# Mutating a minibinder against an antirepressor protein

Antirepressor protein, the target: MNEVIPIAELIKLSEQQTNILRQLELINEQTESNSIEIQKIKDDTPIHPAINNKLTKLRKKKVMQFIGGSKSKAYNYVEIDEEGTRHRFSQQVFKEIEVDFKEAFNISSYAELPKAKLQDAIDYIESWEPSTNTKRKINLINNQLSLALTN

Starting minibinder: SERRRFIRIIRRMAEAAAENGIEDDRLFMALYRAVGSSDEIERLDEALDSPEGDAALEEYNQRMLERAERRQ

Predicted complex (target, then binder):
């Protein structure tokens, strides 16, 4: 024999179920909002300084590979600009990778590089080359024949 | 020692570079000018690769990050 449940108790249970469903909806909405915000944070988080130090060293190594190392003629070559000021040629090559890198990643400072772009930055540095004119000038300086220039 | 002298130069110049927002490529050129000879440049590079050099560059990059965040 079934028990009779008072109508007031049924109304109360229905109200409780409605409140629980509203709470579940709010939890679902907040979970979606949190997931979107977490993804945004991941995309915008700057690279850790210790890891950025790796990129710093990779750029330095790449430039020195093209120049020929610290004892190469191109590394030690000094130019006089139009104003009579002395500059190391190698400064141009270091400046070139800086300009190229910052332009490629649309940043004004290396510290602005997003963590999410780390592998892209490594790949970029590994494939980077100075301009054709810069490469030609490096080669000319490094292969200069002193005996052919004397007498 | 020469290693300790190079570490002091690296720390001092890296600190000054971070204070002035100078990027690492230009910091390296300034460091190389400060030591002069190609033999010293090679040993300066060894000091940069040492644990002490890594620590100095990490501190530099931390300060450059803090500088960039203040402009945000």
């Amino acid at each position: 024999m079934n028990e009779v449940i008072p109508i007031a108790e049924l109304i109360k249970l229905s109200e409780q179920q409605t409140n629980i469903l509203r709470q579940l909806e709010l939890i679902n909405e907040q979970t979606e909002s949190n997931s979107i915000e977490i993804q945004k944070i991941k995309d915008d988080t700057p690279i850790h300084p210790a890891i950025n130090n790796k990129l710093t060293k990779l750029r330095k190594k790449k430039v020195m590979q093209f120049i020929g190392g610290s004892k190469s003629k191109a590394y030690n070559y000094v130019e006089i600009d139009e104003e009579g000021t002395r500059h190391r040629f190698s400064q141009q090559v270091f400046k070139e990778i800086e300009v190229d890198f910052k332009e490629a990643f649309n940043i004004s400072s290396y510290a602005e590089l997003p963590k999410a772009k780390l592998q892209d930055a490594i790949d970029y540095i590994e494939s980077w080359e100075p301009s054709t004119n810069t490469k030609r000038k490096i080669n000319l300086i490094n292969n200069q024949l002193s005996l052919a220039l004397t007498n | 020692s020469e290693r300790r002298r190079f570490i002091r130069i690296i720390r001092r110049m890296a600190e000054a570079a971070a204070e002035n927002g100078i990027e690492d490529d230009r910091l390296f050129m300034a460091l190389y000018r400060a030591v002069g000879s190609s033999d010293e440049i090679e040993r300066l590079d060894e000091a940069l690769d040492s644990p002490e050099g890594d620590a100095a560059l990490e501190e530099y990059n931390q300060r450059m990050l803090e500088r960039a965040e203040r402009r945000q």

All structures and binding effects here were computed, and only experiments could confirm them.

## Mutant 1

With E23->L, D24->E, Y32->Q and S38->T, the binder ranked far lower than the starting baseline and could not be placed reliably on the target. Its loop residue E23 had formed a salt bridge with target K102 and a hydrogen bond to the backbone of target Y110. Leucine can make neither, which may have contributed.

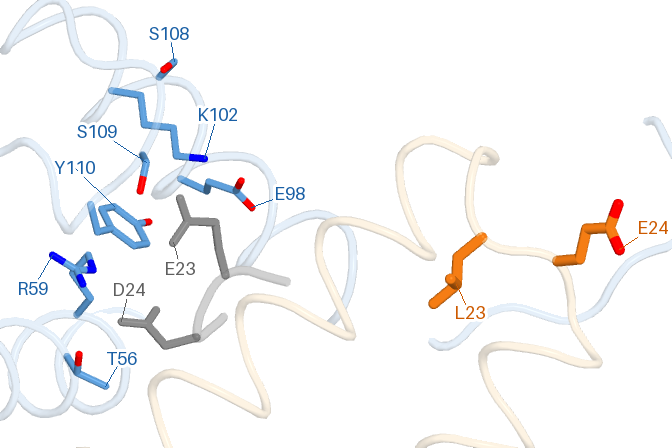
E23->L and D24->E overlaid on the baseline pose near target R59 and K102, with old side chains gray, new ones orange and target residues blue. Only one of the repeated predictions is pictured each time, with dashes for its possible hydrogen bonds; the discussion ignores those that don't recur across predictions.

## Mutant 2

E23->Q with N61->D was predicted to be strongly deleterious, leaving no dependable binding mode. Glutamine keeps glutamate's reach but lacks the charge to pair with target K102. The aspartate may also have hurt, by charging a helix 4 position that had rested against the target's nonpolar P49.

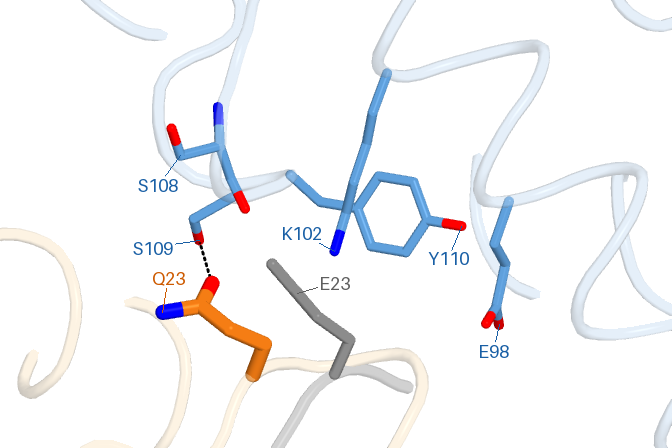
E23->Q beside target K102 and Y110.

## Mutant 3

E23->D, R26->E, E42->D and L48->E together ranked far lower, with the binder's placement uncertain. Reversing binder R26 might have eased repulsion from target K95, but the shorter aspartates may have struggled to reach the salt-bridge partners, target K102 and K71.

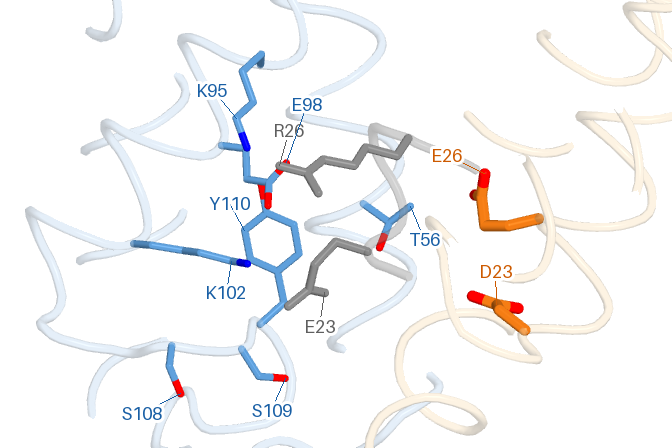
E23->D and R26->E on the baseline pose, near target K95 and K102.

## Mutant 4

Y32->M and S38->P improved the modelled interface, and both entered the baseline. In helix 2, the flexible methionine kept tyrosine's contact with target Y75 and also reached target F94. In helix 3, where serine had only grazed the surface, proline settled against target S70 and K71, with a backbone hydrogen bond to the former. Either mutation could explain the gain.

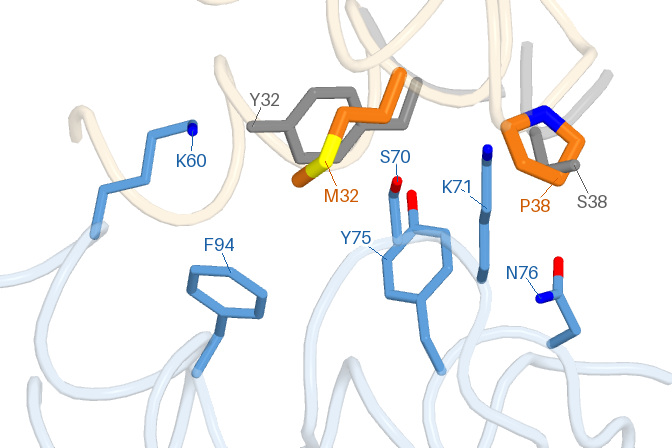
Y32->M and S38->P with target S70, K71, Y75 and F94.

## Mutant 5

The combination of E23->L, D24->E, M32->L and I41->L was expected to reduce affinity sharply. No convincing complex emerged. The salt bridge to target K102 was again impossible, and both replaced hydrophobic residues had leaned on target Y75, so several causes were plausible.

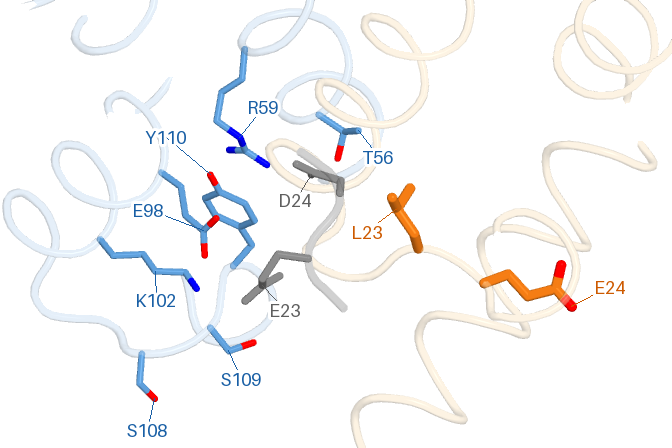
E23->L and D24->E superimposed on the baseline, near target R59, K102 and Y110.

## Mutant 6

Carrying D24->P, F28->M, D54->N and L57->M, this mutant ranked far higher and became the baseline. Proline stayed against target T56 and Y110 but gave up aspartate's hydrogen bond to the threonine, while binder D25 took over the salt bridge to target R59. Proline may have stiffened the start of helix 2.

Binder N54 traded a salt bridge with target K57 for hydrogen bonds to target N53 and K57. Binder M28 kept contact with target K60, whereas binder M57 only brushed target N53. No single mutation could be credited.

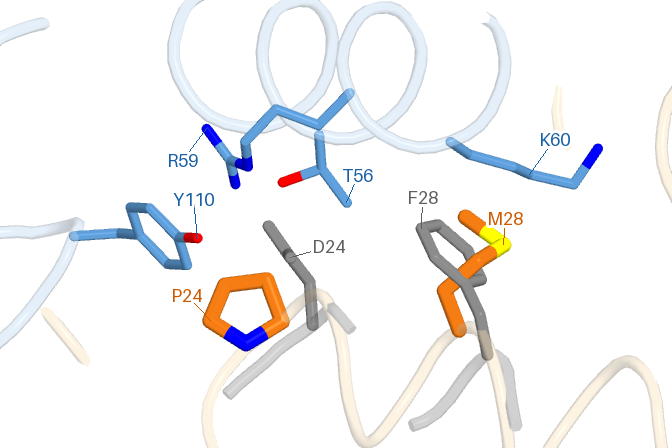
D24->P and F28->M among target T56, R59, K60 and Y110.

## Mutant 7

E23->M, D25->E, I41->R and D49->N were predicted to be highly deleterious and gave no trustworthy placement. The binder lost the charges that paired with target K102 and K57, and its new arginine probably suited the site beside target S70 and Y75 poorly.

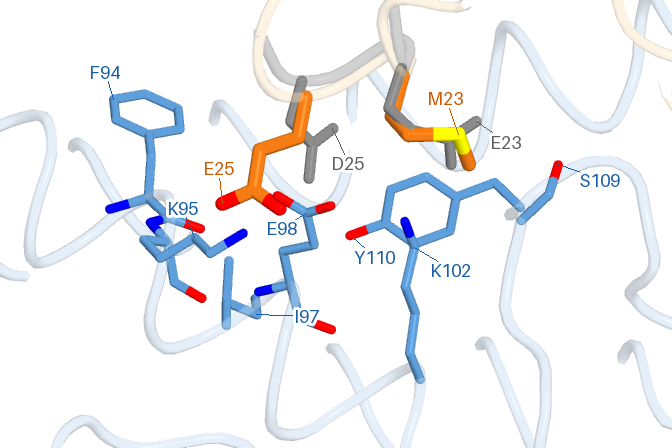
E23->M and D25->E on the baseline pose, near target K102 and Y110.

## Mutant 8

The modelled interface deteriorated with I41->V, N54->Q, E58->H and L65->Y. Glutamine, one carbon longer than asparagine, lost the hydrogen bonds to target N53 and K57. Histidine let go of target A50 and valine of target Y75, while tyrosine retained target P46 but not A111. A looser helix 4 was a plausible cause.

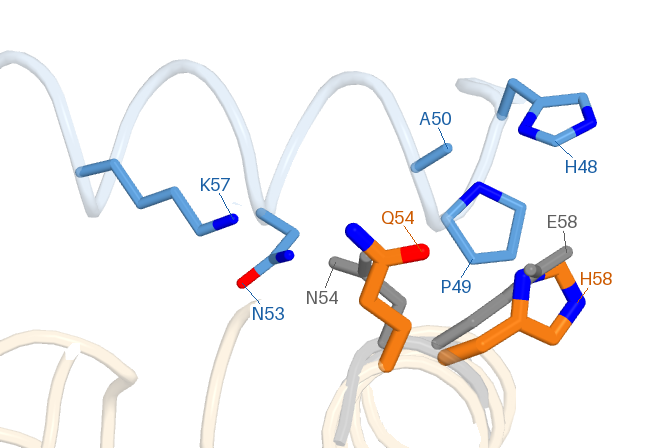
E58->H and N54->Q facing target P49, A50, N53 and K57.

## Mutant 9

D45->E plus M57->S ranked far below the baseline. Yet glutamate preserved the salt bridge to target K60, and serine contacted target N53. Binder L48 lost a backbone hydrogen bond to target K57, but the contacts did not readily explain so large a drop.

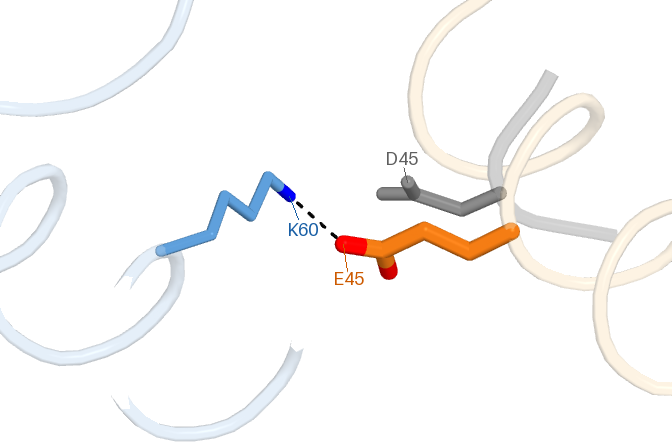
D45->E beside target K60.

## Mutant 10

For E23->Y with I41->L, a large reduction in affinity was expected, and the binding mode was unresolved. A bulky, neutral ring could not reproduce glutamate's pairing with target K102, though leucine's different branching beside target Y75 may also have mattered.

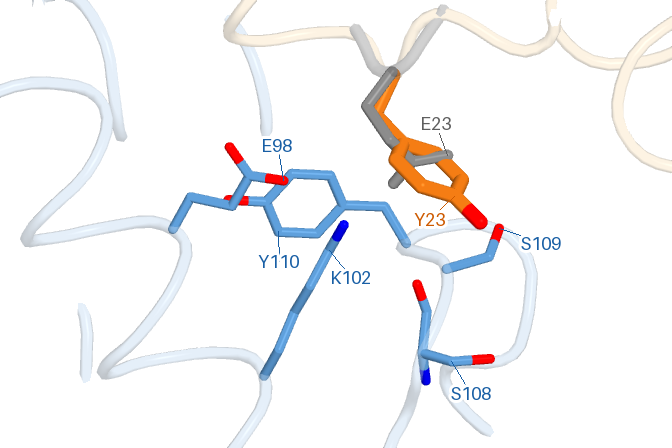
E23->Y overlaid on the baseline, near target K102, S109 and Y110.

## Mutant 11

E23->A and P24->A ranked lower. Binder A23 lost the polar bonds to target K102, S109 and Y110, and binder A24 contacted target T56 but no longer Y110. The complex still formed in the model, so the glutamate was not indispensable for docking; perhaps a small replacement was easier to accommodate than larger ones.

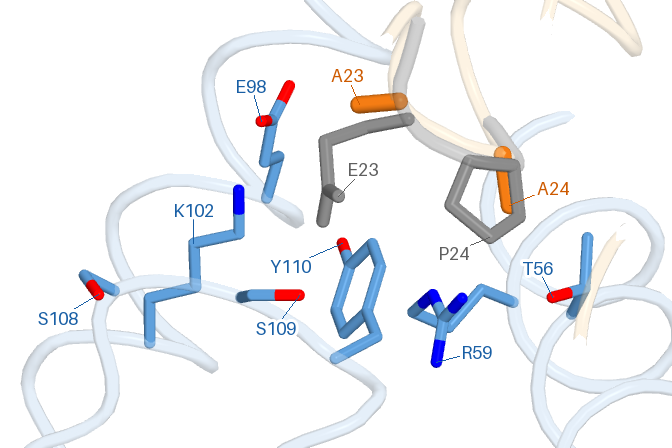
E23->A and P24->A with target T56, K102 and Y110.

## Mutant 12

After P24->G and N54->K, the modelled interface deteriorated markedly. Glycine, lacking proline's ring and rigidity, scarcely reached target T56 and Y110. Lysine lost asparagine's hydrogen bonds, and its positive charge was probably unwelcome near target K57.

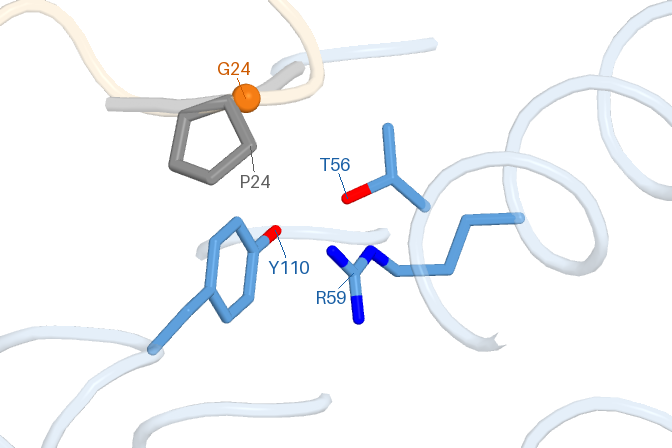
P24->G beside target T56, R59 and Y110.

## Mutant 13

E23->L, N61->P, L65->N and A68->V ranked much lower, without a credible docked structure. Besides removing the loop's charge, they put a likely helix breaker inside helix 4 and a polar residue where leucine had met target P46 and A111.

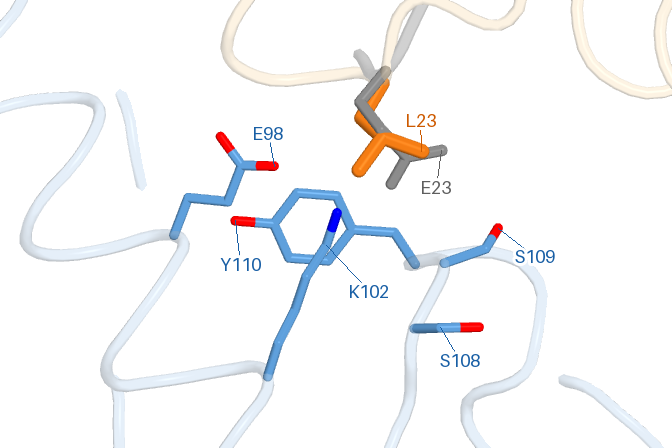
E23->L on the baseline pose, near target K102 and S109.

## Mutant 14

D25->V with E58->A was predicted to be severely deleterious, and the binder's position became uncertain. Valine could replace neither aspartate's salt bridge to target R59 nor its hydrogen bond to target Y110. Alanine also offered less surface to target P49 and A50.

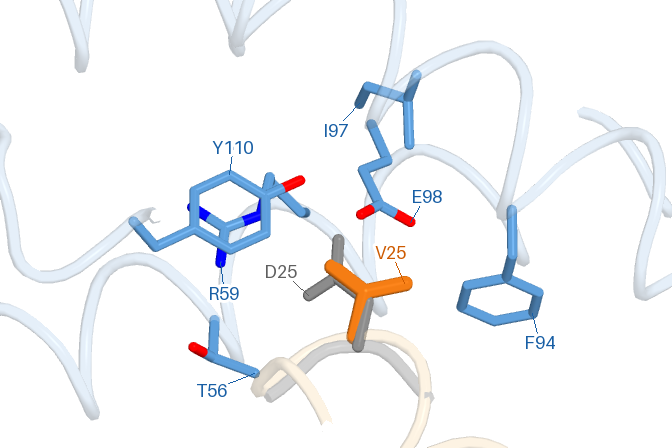
D25->V superimposed on the baseline, near target R59 and Y110.

## Mutant 15

R33->D with A68->K was predicted to be neutral, so the baseline stood. Aspartate turned a like-charge encounter with target R88 into a salt bridge, and lysine reached target E112. These contacts may have been too exposed to water to add much.

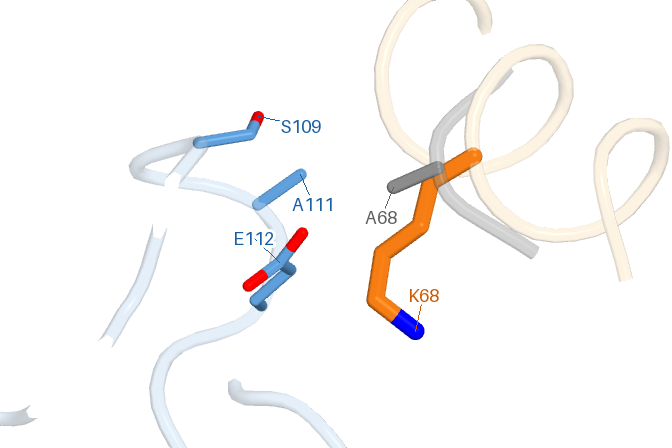
A68->K beside target S109, A111 and E112.

## Mutant 16

Together, E23->L, P24->E, D25->Y and D39->Y were expected to reduce affinity greatly. The model found no reliable arrangement, plausibly because the acidic partners of target K102, R59 and K71 all disappeared at once.

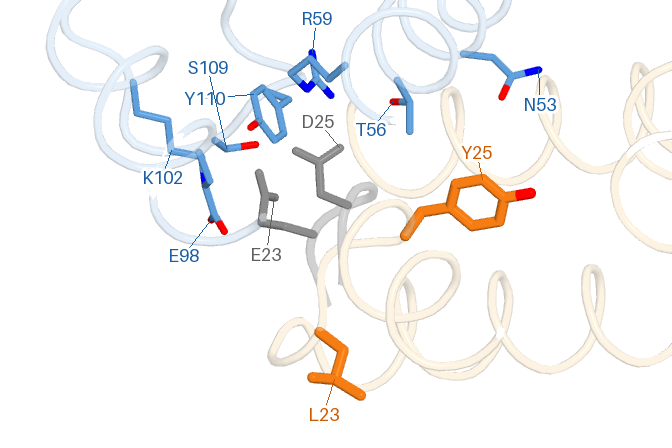
D25->Y and E23->L on the baseline pose, near target R59, K102 and Y110.

## Mutant 17

D25->N, M28->F, I41->M and A68->S ranked far lower, with no well-defined complex. Phenylalanine at binder position 28 had been compatible with docking earlier, so suspicion fell more on neutralizing the partner of target R59, although that mutation was not isolated.

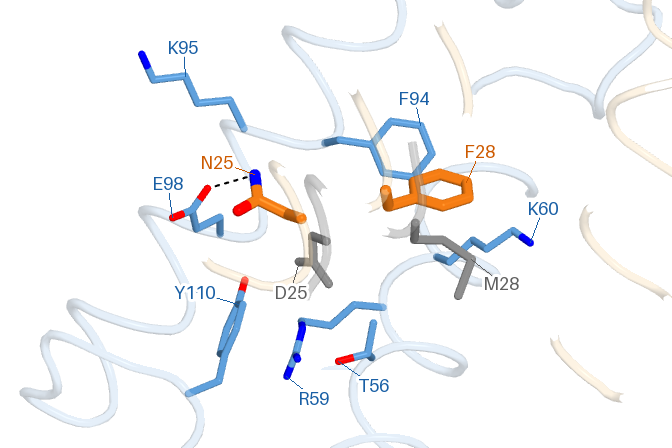
D25->N and M28->F with target R59, K60 and Y110.

## Mutant 18

R26->N and I41->V were predicted to be beneficial and were kept. Asparagine made no lasting contact, where arginine had only skimmed target E98. Valine held target S70 but lost Y75; meanwhile, binder M32 reached target M64, and binder E42 gained a hydrogen bond to the backbone of target S70. The smaller side chain may have let helix 3 settle closer, but it also appeared in the lower-ranking mutant 8, so its own contribution remained uncertain.

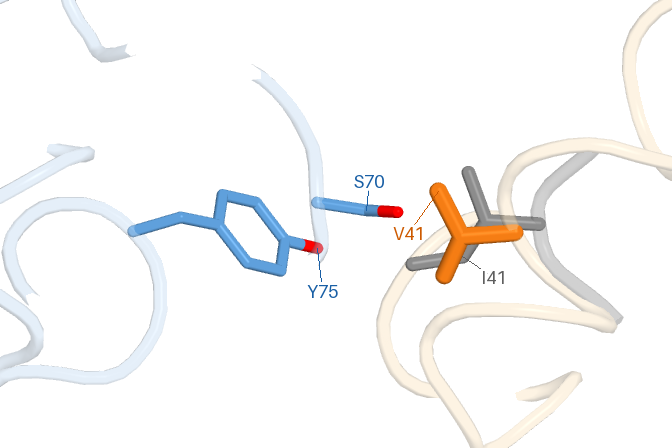
I41->V beside target S70 and Y75.

## The best design

Mutant 18 was the best overall and ranked far higher than the start. It carried D24->P, R26->N, F28->M, Y32->M, S38->P, I41->V, D54->N and L57->M.

Final sequence: SERRRFIRIIRRMAEAAAENGIEPDNLMMALMRAVGSPDEVERLDEALDSPEGNAAMEEYNQRMLERAERRQ

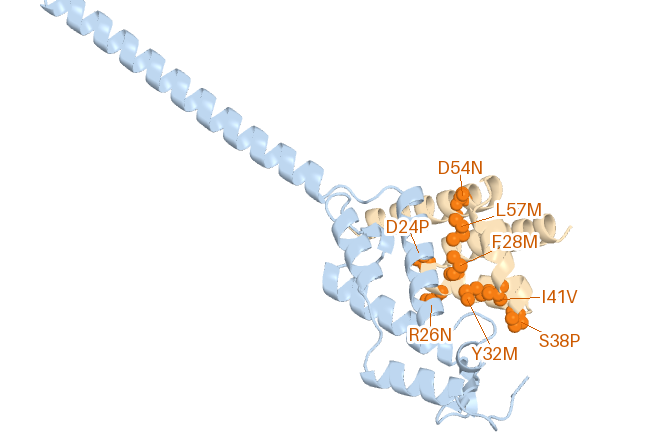
The final complex, with the target pale blue, the binder pale orange and side chains that differ from the start as orange spheres.

## What this target wants

The predictions favored acidic side chains facing the target's basic ones: binder E23 with target K102, and binder D25 with target R59. Along helix 3, binder D39, D45 and D49 paired with target K71, K60 and K57, respectively.

They also favored prolines at binder positions 24 and 38, flexible methionines at 28 and 32 near target K60, a compact hydrophobic residue at 41, and a short amide at 54 to hydrogen-bond with target N53 and K57.

Mutations always came in groups, so these preferences are inferences. The clearest things to avoid were replacing binder E23 or D25, even with another acid, removing the proline at 24, and lengthening the side chain at 54. An extra salt bridge to target R88 brought no evident predicted benefit.